# Mutating a helical minibinder against an ACT domain-containing protein

A phenylalanine sits in a loop at one side of the binding site on this target, an ACT domain-containing protein from Planctomycetia. The neighboring strands offer tyrosines, a methionine and several charged side chains. A 65-residue minibinder meets this surface with its second and third helices.

Target sequence: MKIKQLSVYLQNEPGHLSSVCRMLANANIDILTLSLADTQQFGMLRLIVKDWEPAMKLLQEAGCIVKTVDVVATEIADQPGGLAYILGIIEEANLNVEYMYAFTSHVREKAILVFRFNDPDAAVDLLHEKGVNVFGSVDLYDLI

Starting binder sequence: GLQDIINYLKEKIKELEEIIKNSPEYTPEYKELLEMVIDVIKSGDEKKVKAMREALESFFKALRQ

Modelled complex:
Amino acid sequence: MKIKQLSVYLQNEPGHLSSVCRMLANANIDILTLSLADTQQFGMLRLIVKDWEPAMKLLQEAGCIVKTVDVVATEIADQPGGLAYILGIIEEANLNVEYMYAFTSHVREKAILVFRFNDPDAAVDLLHEKGVNVFGSVDLYDLI
Amino acid sequence: GLQDIINYLKEKIKELEEIIKNSPEYTPEYKELLEMVIDVIKSGDEKKVKAMREALESFFKALRQ
């Protein structure tokens, strides 16, 4: 199963990130997690939110450049080496990972990895085959 | 006109592809930007097309400095 991430282009100017976050807060849109990649010329803000459709509409109406991206969310085993195990599976299968980030759920008190794969359907099939828990949208949003 | 802005965006796709080739450290971020440019062109939405032109003009100006 795949979930929706929002990717937001950030101009290299002061206050753009805080303005985006403030718009979401004013609309009562909770951010499950975020990742910011800053290239010195621009930033790419990657957001997981429960209500992604109204969040996307809100940001687009404000003039932001926003797109959806399909990502795969999986649980790290609650033991040493849990991350290495998942990364080993991905590496041995030669799956291409564009990027990844992680967050902790307060509800489950476990780390969740978010991956962008070049071939997300193949990644989901592999992770299921290896017994790794893959979150759908409903399951993931229950962790907020 | 709108087609002139779309032609500008198409030319900038080529420049972004060259940056990706020469800048492996931030390849995923540049690829996401490229995807956004392509999506905006496909949309044909005048507001989105103009916003993307302004973003890329600012980006390429900053890159040359």

All structures and binding effects described here are computed, and none has been tested by experiment. Each candidate adds mutations to the template, the best binder so far, and is compared with it.

## P28A, E32G and L63F

The predicted interaction between the target and the P28A/E32G/L63F candidate suffers greatly, and no reliable complex emerges. In the template's second helix, Glu32 hydrogen-bonds to target Ser7 and Tyr99 and forms salt bridges with Arg46 and Arg116. Glycine can do none of this and tends to destabilize helices. That is a plausible cause, although the binder's Pro28, against target Glu98, and Leu63, against target Gln41, change too.

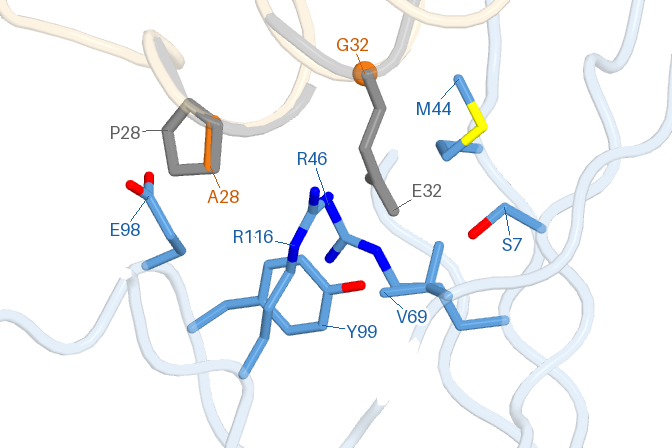
E32G and P28A laid onto the template's pose near target Ser7, Arg46, Glu98, Tyr99 and Arg116, with old side chains gray, new ones orange and target residues blue. In every panel, a dashed line is a polar contact in that particular model; a bond that most other predictions lack is treated as absent in the text.

## K31L, E32D, E35A and L63N

Predicted affinity goes down with K31L, E32D, E35A and L63N. Binder Asp32 keeps the charge of glutamate but retains only the salt bridge to target Arg116, suggesting that reach matters too. Binder Ala35 still rests on target Lys67 but cannot pair with Arg116. Binder Leu31 makes no lasting contact, while Asn63 stays against target Gln41.

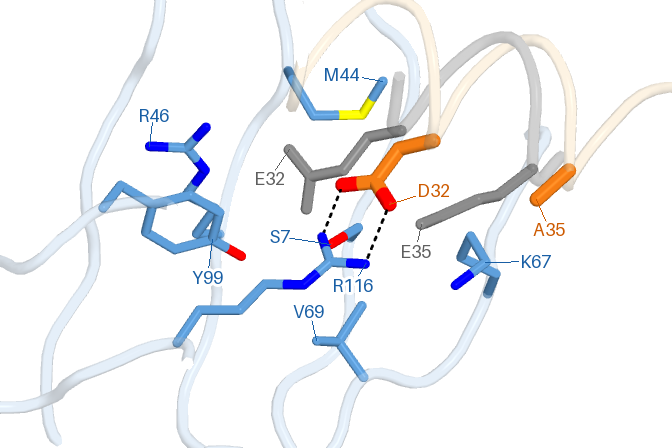
E32D and E35A near target Ser7, Arg46, Lys67, Tyr99 and Arg116.

## E32M, L33W, D39Y and L63S

Consider E32M, L33W, D39Y and L63S. Together they are predicted to hurt binding severely, leaving the binder's placement uncertain. Two acids that paired with the target's basic residues disappear, and a bulky tryptophan replaces the leucine lying against target Tyr9 and Phe42. Lost charge pairing and crowding could both contribute.

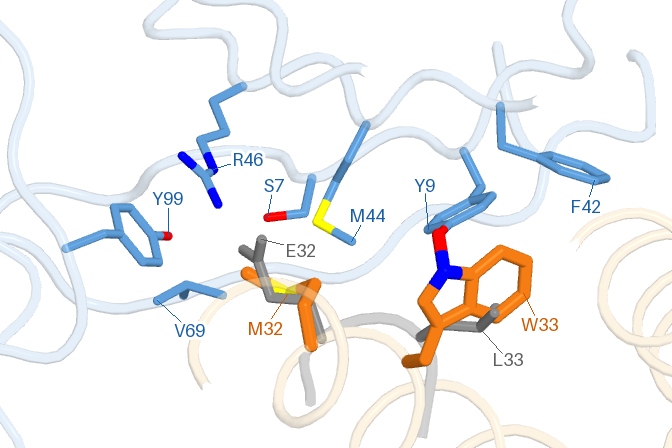
E32M and L33W near target Tyr9, Phe42, Met44, Arg46 and Tyr99.

## E29L, E32R and A51F

Were the binder to take on E29L, E32R and A51F, the expected result would be a large loss of binding, with no dependable docking. Both replaced glutamates pair with target Arg46, and an arginine at binder position 32 probably repels it. Binder position 51, in the third helix, only grazes target Gly63 and Ile65 in the template.

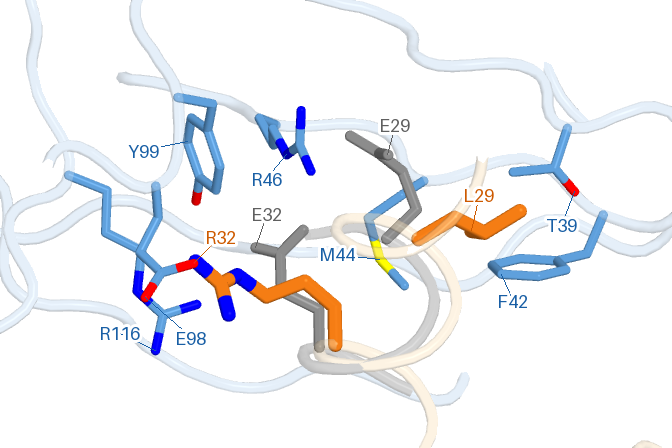
E32R and E29L laid onto the template's pose near target Phe42, Arg46, Tyr99 and Arg116.

## D39E and A51K

The modeled interaction benefits from D39E and A51K. Binder Glu39 preserves the salt bridge to target Lys67 and, being one carbon longer, also packs against it. Binder Lys51 brushes target Gly63 and Ile65, as alanine did. The added packing may help, but neither mutation is tested alone. Both enter the template.

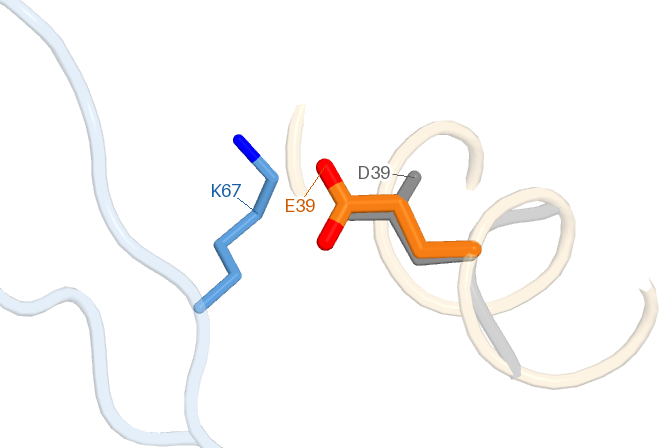
D39E beside target Lys67.

## K10E, I13T and Y26P

Predicted affinity goes up with K10E, I13T and Y26P. Binder positions 10 and 13, in the first helix, have no lasting contact with the target before or after. The loop residue Tyr26, which in the current template hydrogen-bonds to target Glu98, becomes a proline without a partner. Binder Lys51 settles against target Gly63, while Pro28 eases away from target Tyr99. These contacts hardly explain the gain, though proline might stiffen the loop. All three mutations are carried forward.

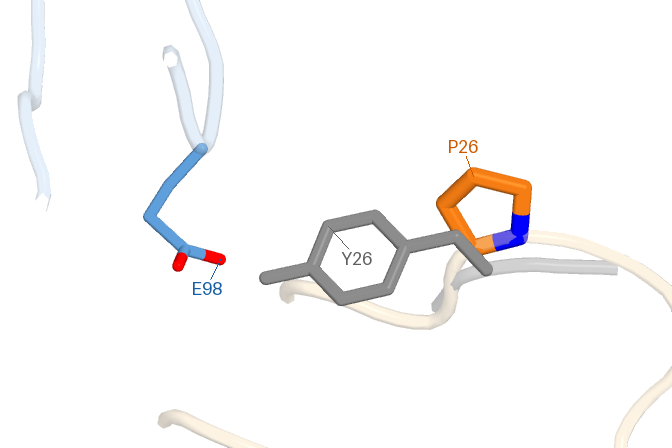
Y26P near target Glu98.

## Y30E and F59Y

Take Y30E with F59Y, a pair predicted to weaken binding. Binder Tyr30, in the second helix, lies against target Thr39 and Phe42 and hydrogen-bonds to Gln41, whereas glutamate keeps only the Phe42 contact. Binder Tyr59 packs on target Gln41 and Phe42 as phenylalanine did. Position 30 is thus the likelier source of the loss, and the template stands.

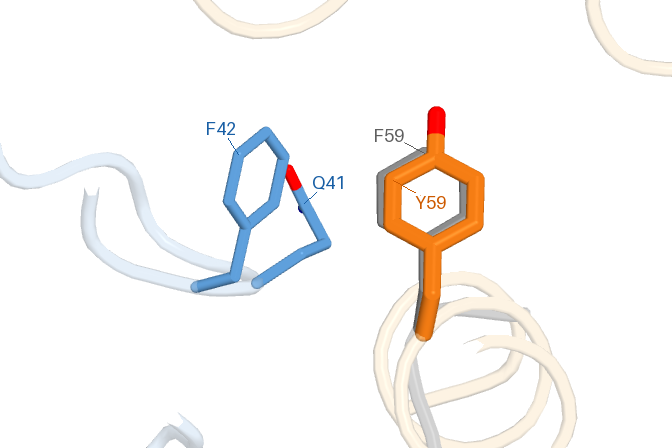
F59Y beside target Gln41 and Phe42.

## M36K and A62E

Adopting M36K and A62E would bring a steep predicted loss of binding, and the model finds no convincing complex. Binder Met36 nestles among target Ser7, Val8, Tyr9, Met44, Ile65 and Lys67. Lysine would put a charge into this largely nonpolar patch, close to another lysine, which is probably costly. A62E also adds a charge where the binder's third helix meets target Gln41.

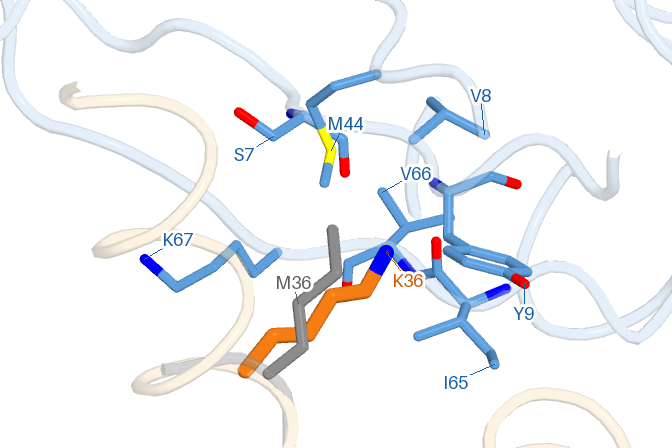
M36K laid onto the template's pose among target Ser7, Val8, Tyr9, Met44, Ile65 and Lys67.

## L33H, E35L and E39L

The computed interaction suffers badly under L33H, E35L and E39L, with no trustworthy binding geometry. The template's Glu35 and Glu39 both pair with target Lys67, and Glu35 also reaches Arg116. Leucines cannot form these salt bridges, and the more polar histidine may be a poorer partner than leucine for target Tyr9 and Phe42.

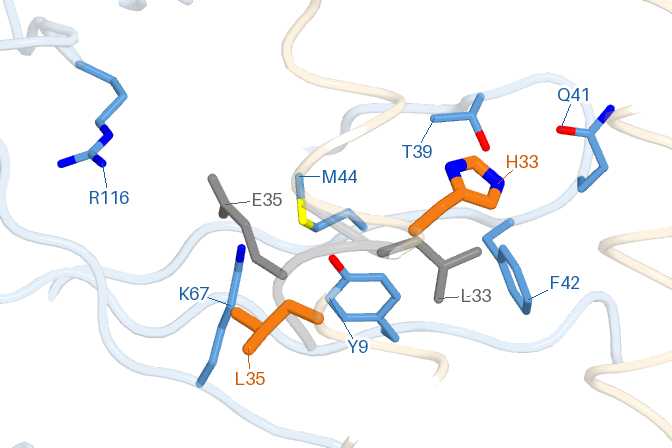
L33H and E35L near target Tyr9, Phe42, Lys67 and Arg116.

## P28A, E29M, E35S and F59I

Predicted affinity falls sharply with P28A, E29M, E35S and F59I. Binder Met29 spreads along the target between Ala37 and Met44 but gives up the salt bridge to Arg46. Binder Ser35 hydrogen-bonds to target Lys67 in place of its salt bridges, and Glu32 loses target Arg116. Binder Ala28 packs on target Glu98 and Tyr99, and Ile59 trades target Gln41 for Tyr9. The new packing apparently cannot repay the lost charge pairs.

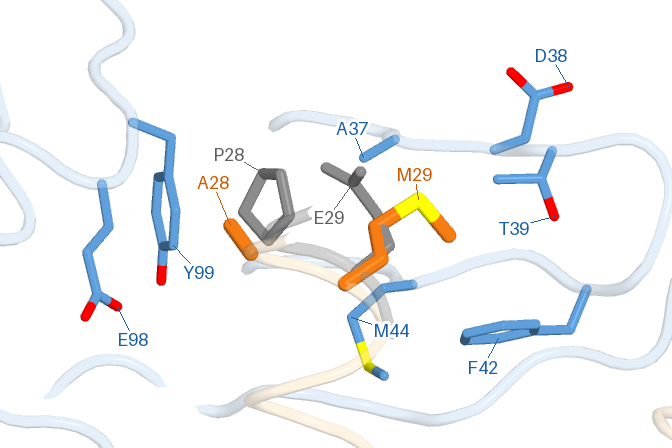
E29M and P28A near target Ala37, Thr39, Phe42, Met44, Glu98 and Tyr99.

## E39W, F59R, A62M and L63Q

Now consider E39W, F59R, A62M and L63Q, which are predicted to hurt binding greatly. Binder Trp39 covers target Val66 and Lys67 without a salt bridge. Binder Arg59 leaves target Phe42 and lies along Gln11, Asn12 and Gln41, while binder Met62 and Gln63 both lose hold of target Gln41. Even binder Glu29 loses its salt bridge to target Arg46, suggesting a disturbance across the interface.

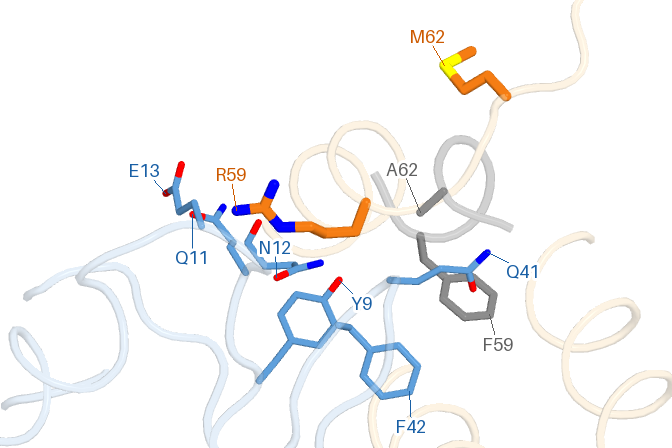
F59R and A62M near target Gln11, Asn12, Gln41 and Phe42.

## M52F and A62S

With M52F and A62S, the expected result is a large loss of binding, and the complex cannot be modeled with confidence. In the template's third helix, Met52 packs on target Ile65 and Ala62 on target Gln41. A rigid ring may fit poorly where flexible methionine did, and serine favors helices less than alanine. The two effects cannot be separated here.

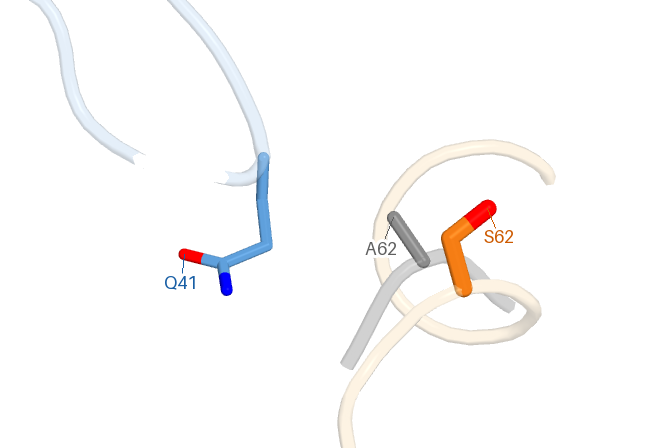
A62S laid onto the template's pose beside target Gln41.

## E29T, E32W, M36L and K48Q

The predicted interaction deteriorates greatly with E29T, E32W, M36L and K48Q, and no clear docking remains. Both binder acids that pair with target Arg46 are gone. Branched leucine may also fit less well than methionine between target Tyr9 and Met44. The binder's Lys48 only skims target Gln60, so its replacement seems a less likely cause.

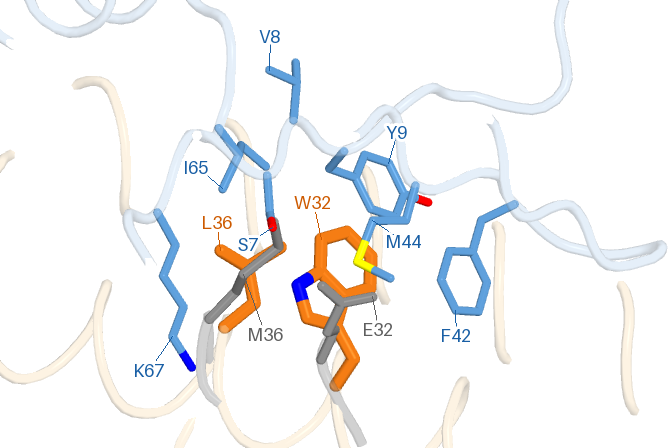
E32W and M36L near target Ser7, Tyr9, Met44, Ile65 and Lys67.

## E29S, Y30L and K47Q

Predicted affinity drops steeply with E29S, Y30L and K47Q. Binder Ser29 hydrogen-bonds to target Arg46 and touches Phe42, but lacks the charge and broader packing of glutamate. Binder Leu30 only grazes target Phe42, and position 47 has no lasting contact before or after. The smaller side chains probably leave the target loop around Phe42 poorly covered.

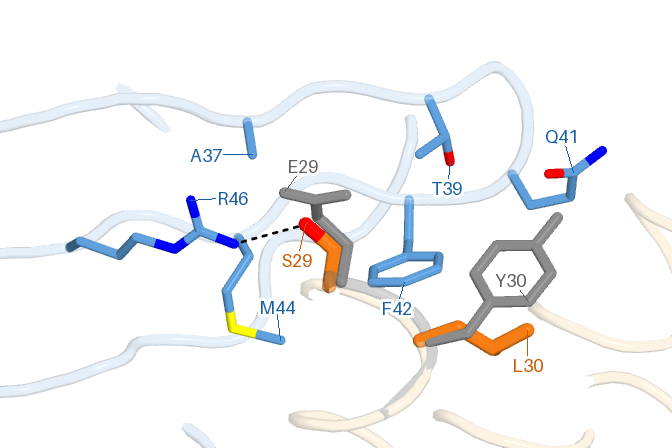
E29S and Y30L near target Thr39, Gln41, Phe42 and Arg46.

## E39D and K48R

Take E39D with K48R, which leaves predicted binding essentially unchanged. Binder Asp39 keeps the salt bridge to target Lys67, although its packing there and the bridge from binder Glu35 to that lysine disappear. Binder Arg48 lightly touches target Gln60 and Val66. Either acid seems workable at position 39, which cautions against crediting the earlier gain to D39E alone. The template keeps Glu39 and Lys48.

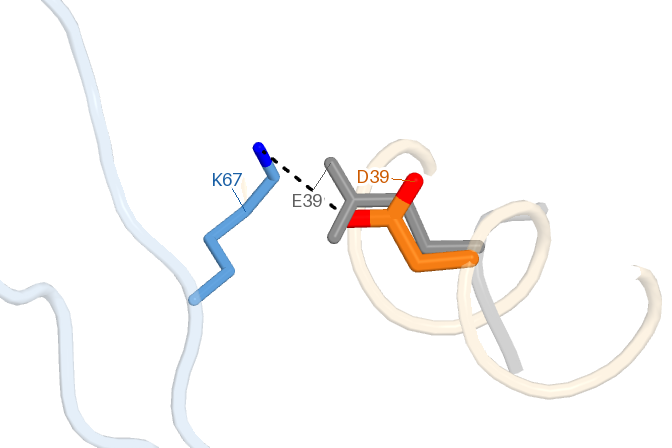
E39D beside target Lys67.

## K47M and S58K

Were the binder to acquire K47M and S58K, it would suffer a large predicted loss of binding and have no well-defined placement. The template's contacts offer little explanation. Binder Lys47 hydrogen-bonds to the backbone of target Glu61 in the starting design but has no steady partner in this template, and Ser58 only brushes target Gln11.

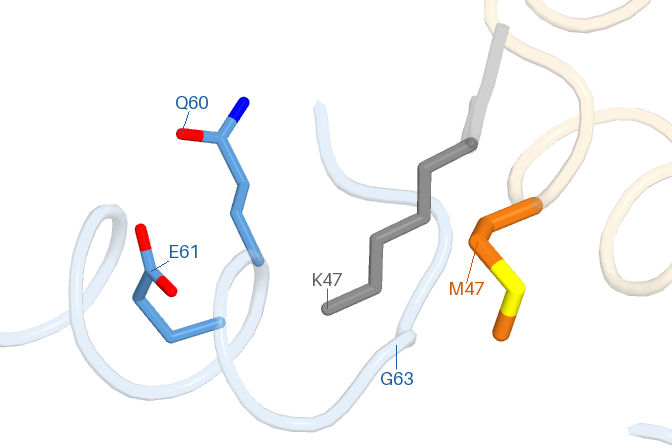
K47M laid onto the template's pose near target Gln60, Glu61 and Gly63.

## P28A and Y30L

The modeled interaction suffers with P28A and Y30L. Binder Ala28 skims target Arg46, Glu98 and Tyr99 much as proline does. Binder Leu30 loses the hydrogen bond to target Gln41 and the packing on Thr39, and scarcely reaches Phe42. This again suggests that tyrosine's ring and hydroxyl suit this loop, though P28A may contribute.

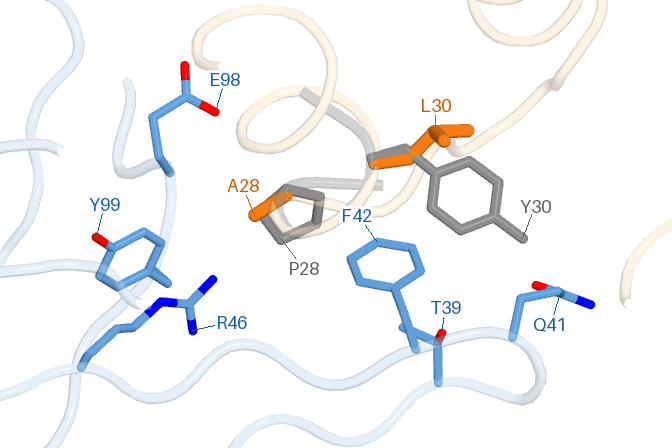
Y30L and P28A near target Thr39, Gln41, Phe42, Glu98 and Tyr99.

## E29M and E39D

Predicted affinity goes far down with E29M and E39D. Binder Asp39 still pairs with target Lys67 and was tolerated alongside K48R, so suspicion falls on Met29. It packs along the target from Ala37 to Gly43 but cannot form the salt bridge to Arg46. Its neighbor Glu32 also loses its bonds to target Ser7 and Arg116. Touching more of the target need not make a better interface.

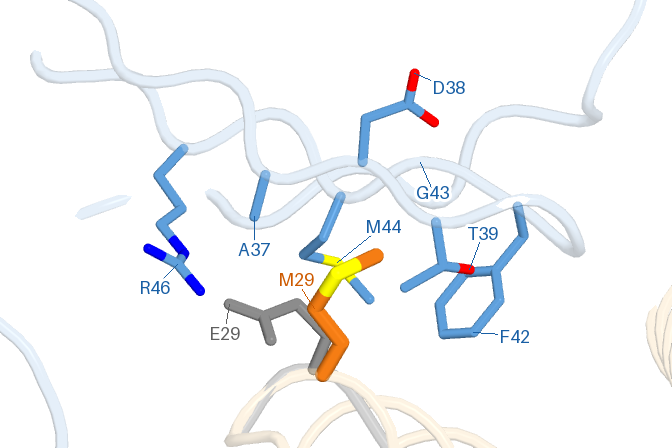
E29M near target Ala37, Thr39, Phe42 and Arg46.

## T27I, K48R, S58E and R64Y

Consider T27I, K48R, S58E and R64Y, which together are predicted to help binding. Binder Glu58 packs on target Gln11, which the shorter serine only brushed. Binder Ile27, in the loop, just reaches target Thr39, Arg48 skims target Gln60 and Val66, and Tyr64 makes no lasting contact. Elsewhere, binder Glu29 gains packing on target Met44 and Lys31 on target Glu98, while Lys51 loosens from target Gly63. Small gains at the rim may add up, but no single mutation can be credited. All four join the template.

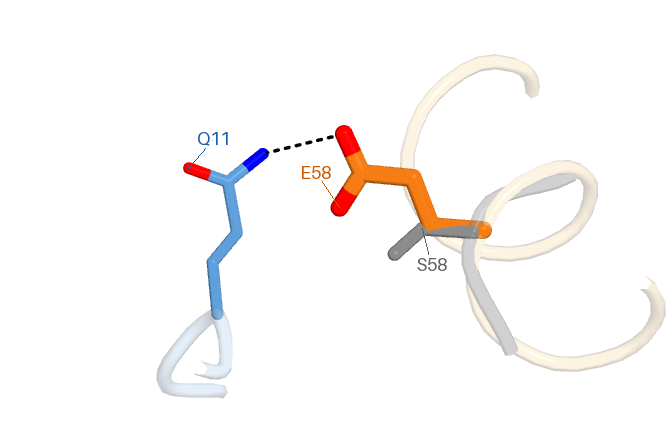
S58E beside target Gln11.

## The resulting design

The best design carries K10E, I13T, Y26P, T27I, D39E, K48R, A51K, S58E and R64Y. It is predicted to bind far better than the starting binder, and its interface is modeled with confidence.

Final binder sequence: GLQDIINYLEEKTKELEEIIKNSPEPIPEYKELLEMVIEVIKSGDEKRVKKMREALEEFFKALYQ

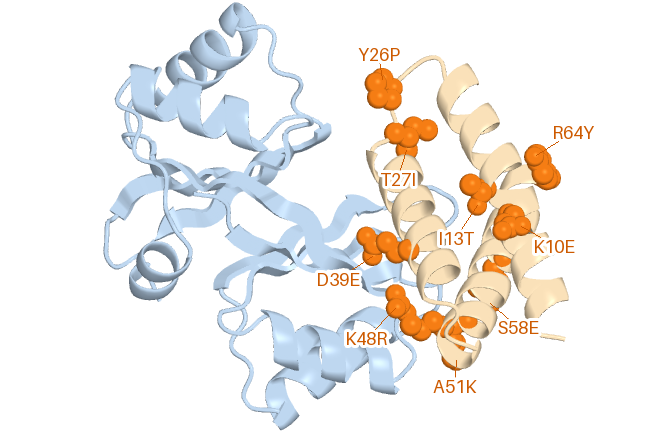
The final complex, with the target pale blue, the binder pale orange and side chains that differ from the start as orange spheres.

## What this target wants from a binder

The predictions favor a second helix that presents acids to the target's basic residues. Binder Glu29 pairs with target Arg46, and Glu32 bridges target Arg46 and Arg116 while hydrogen-bonding to Ser7 and Tyr99. Binder Glu35 pairs with target Lys67 and Arg116, and position 39 meets Lys67 with either glutamate or aspartate.

Beside these charges, the predictions favor close packing. Binder Met36 occupies the patch around target Tyr9, Met44 and Ile65, Leu33 lies against target Tyr9 and Phe42, and Tyr30 covers the target loop and hydrogen-bonds to Gln41. The third helix adds nonpolar side chains, with Met52 on target Ile65, Ala55 on target Tyr9, Phe59 on target Gln41 and Phe42, and Ala62 and Leu63 on target Gln41.

Because mutations come in groups, these preferences are inferences. The models argue against trading the acids for uncharged or basic residues, shortening Glu32, replacing Tyr30 with smaller side chains, and putting charge or bulk into the packed center. The predicted gains come from candidates that preserve this center and vary the rim or positions away from the target.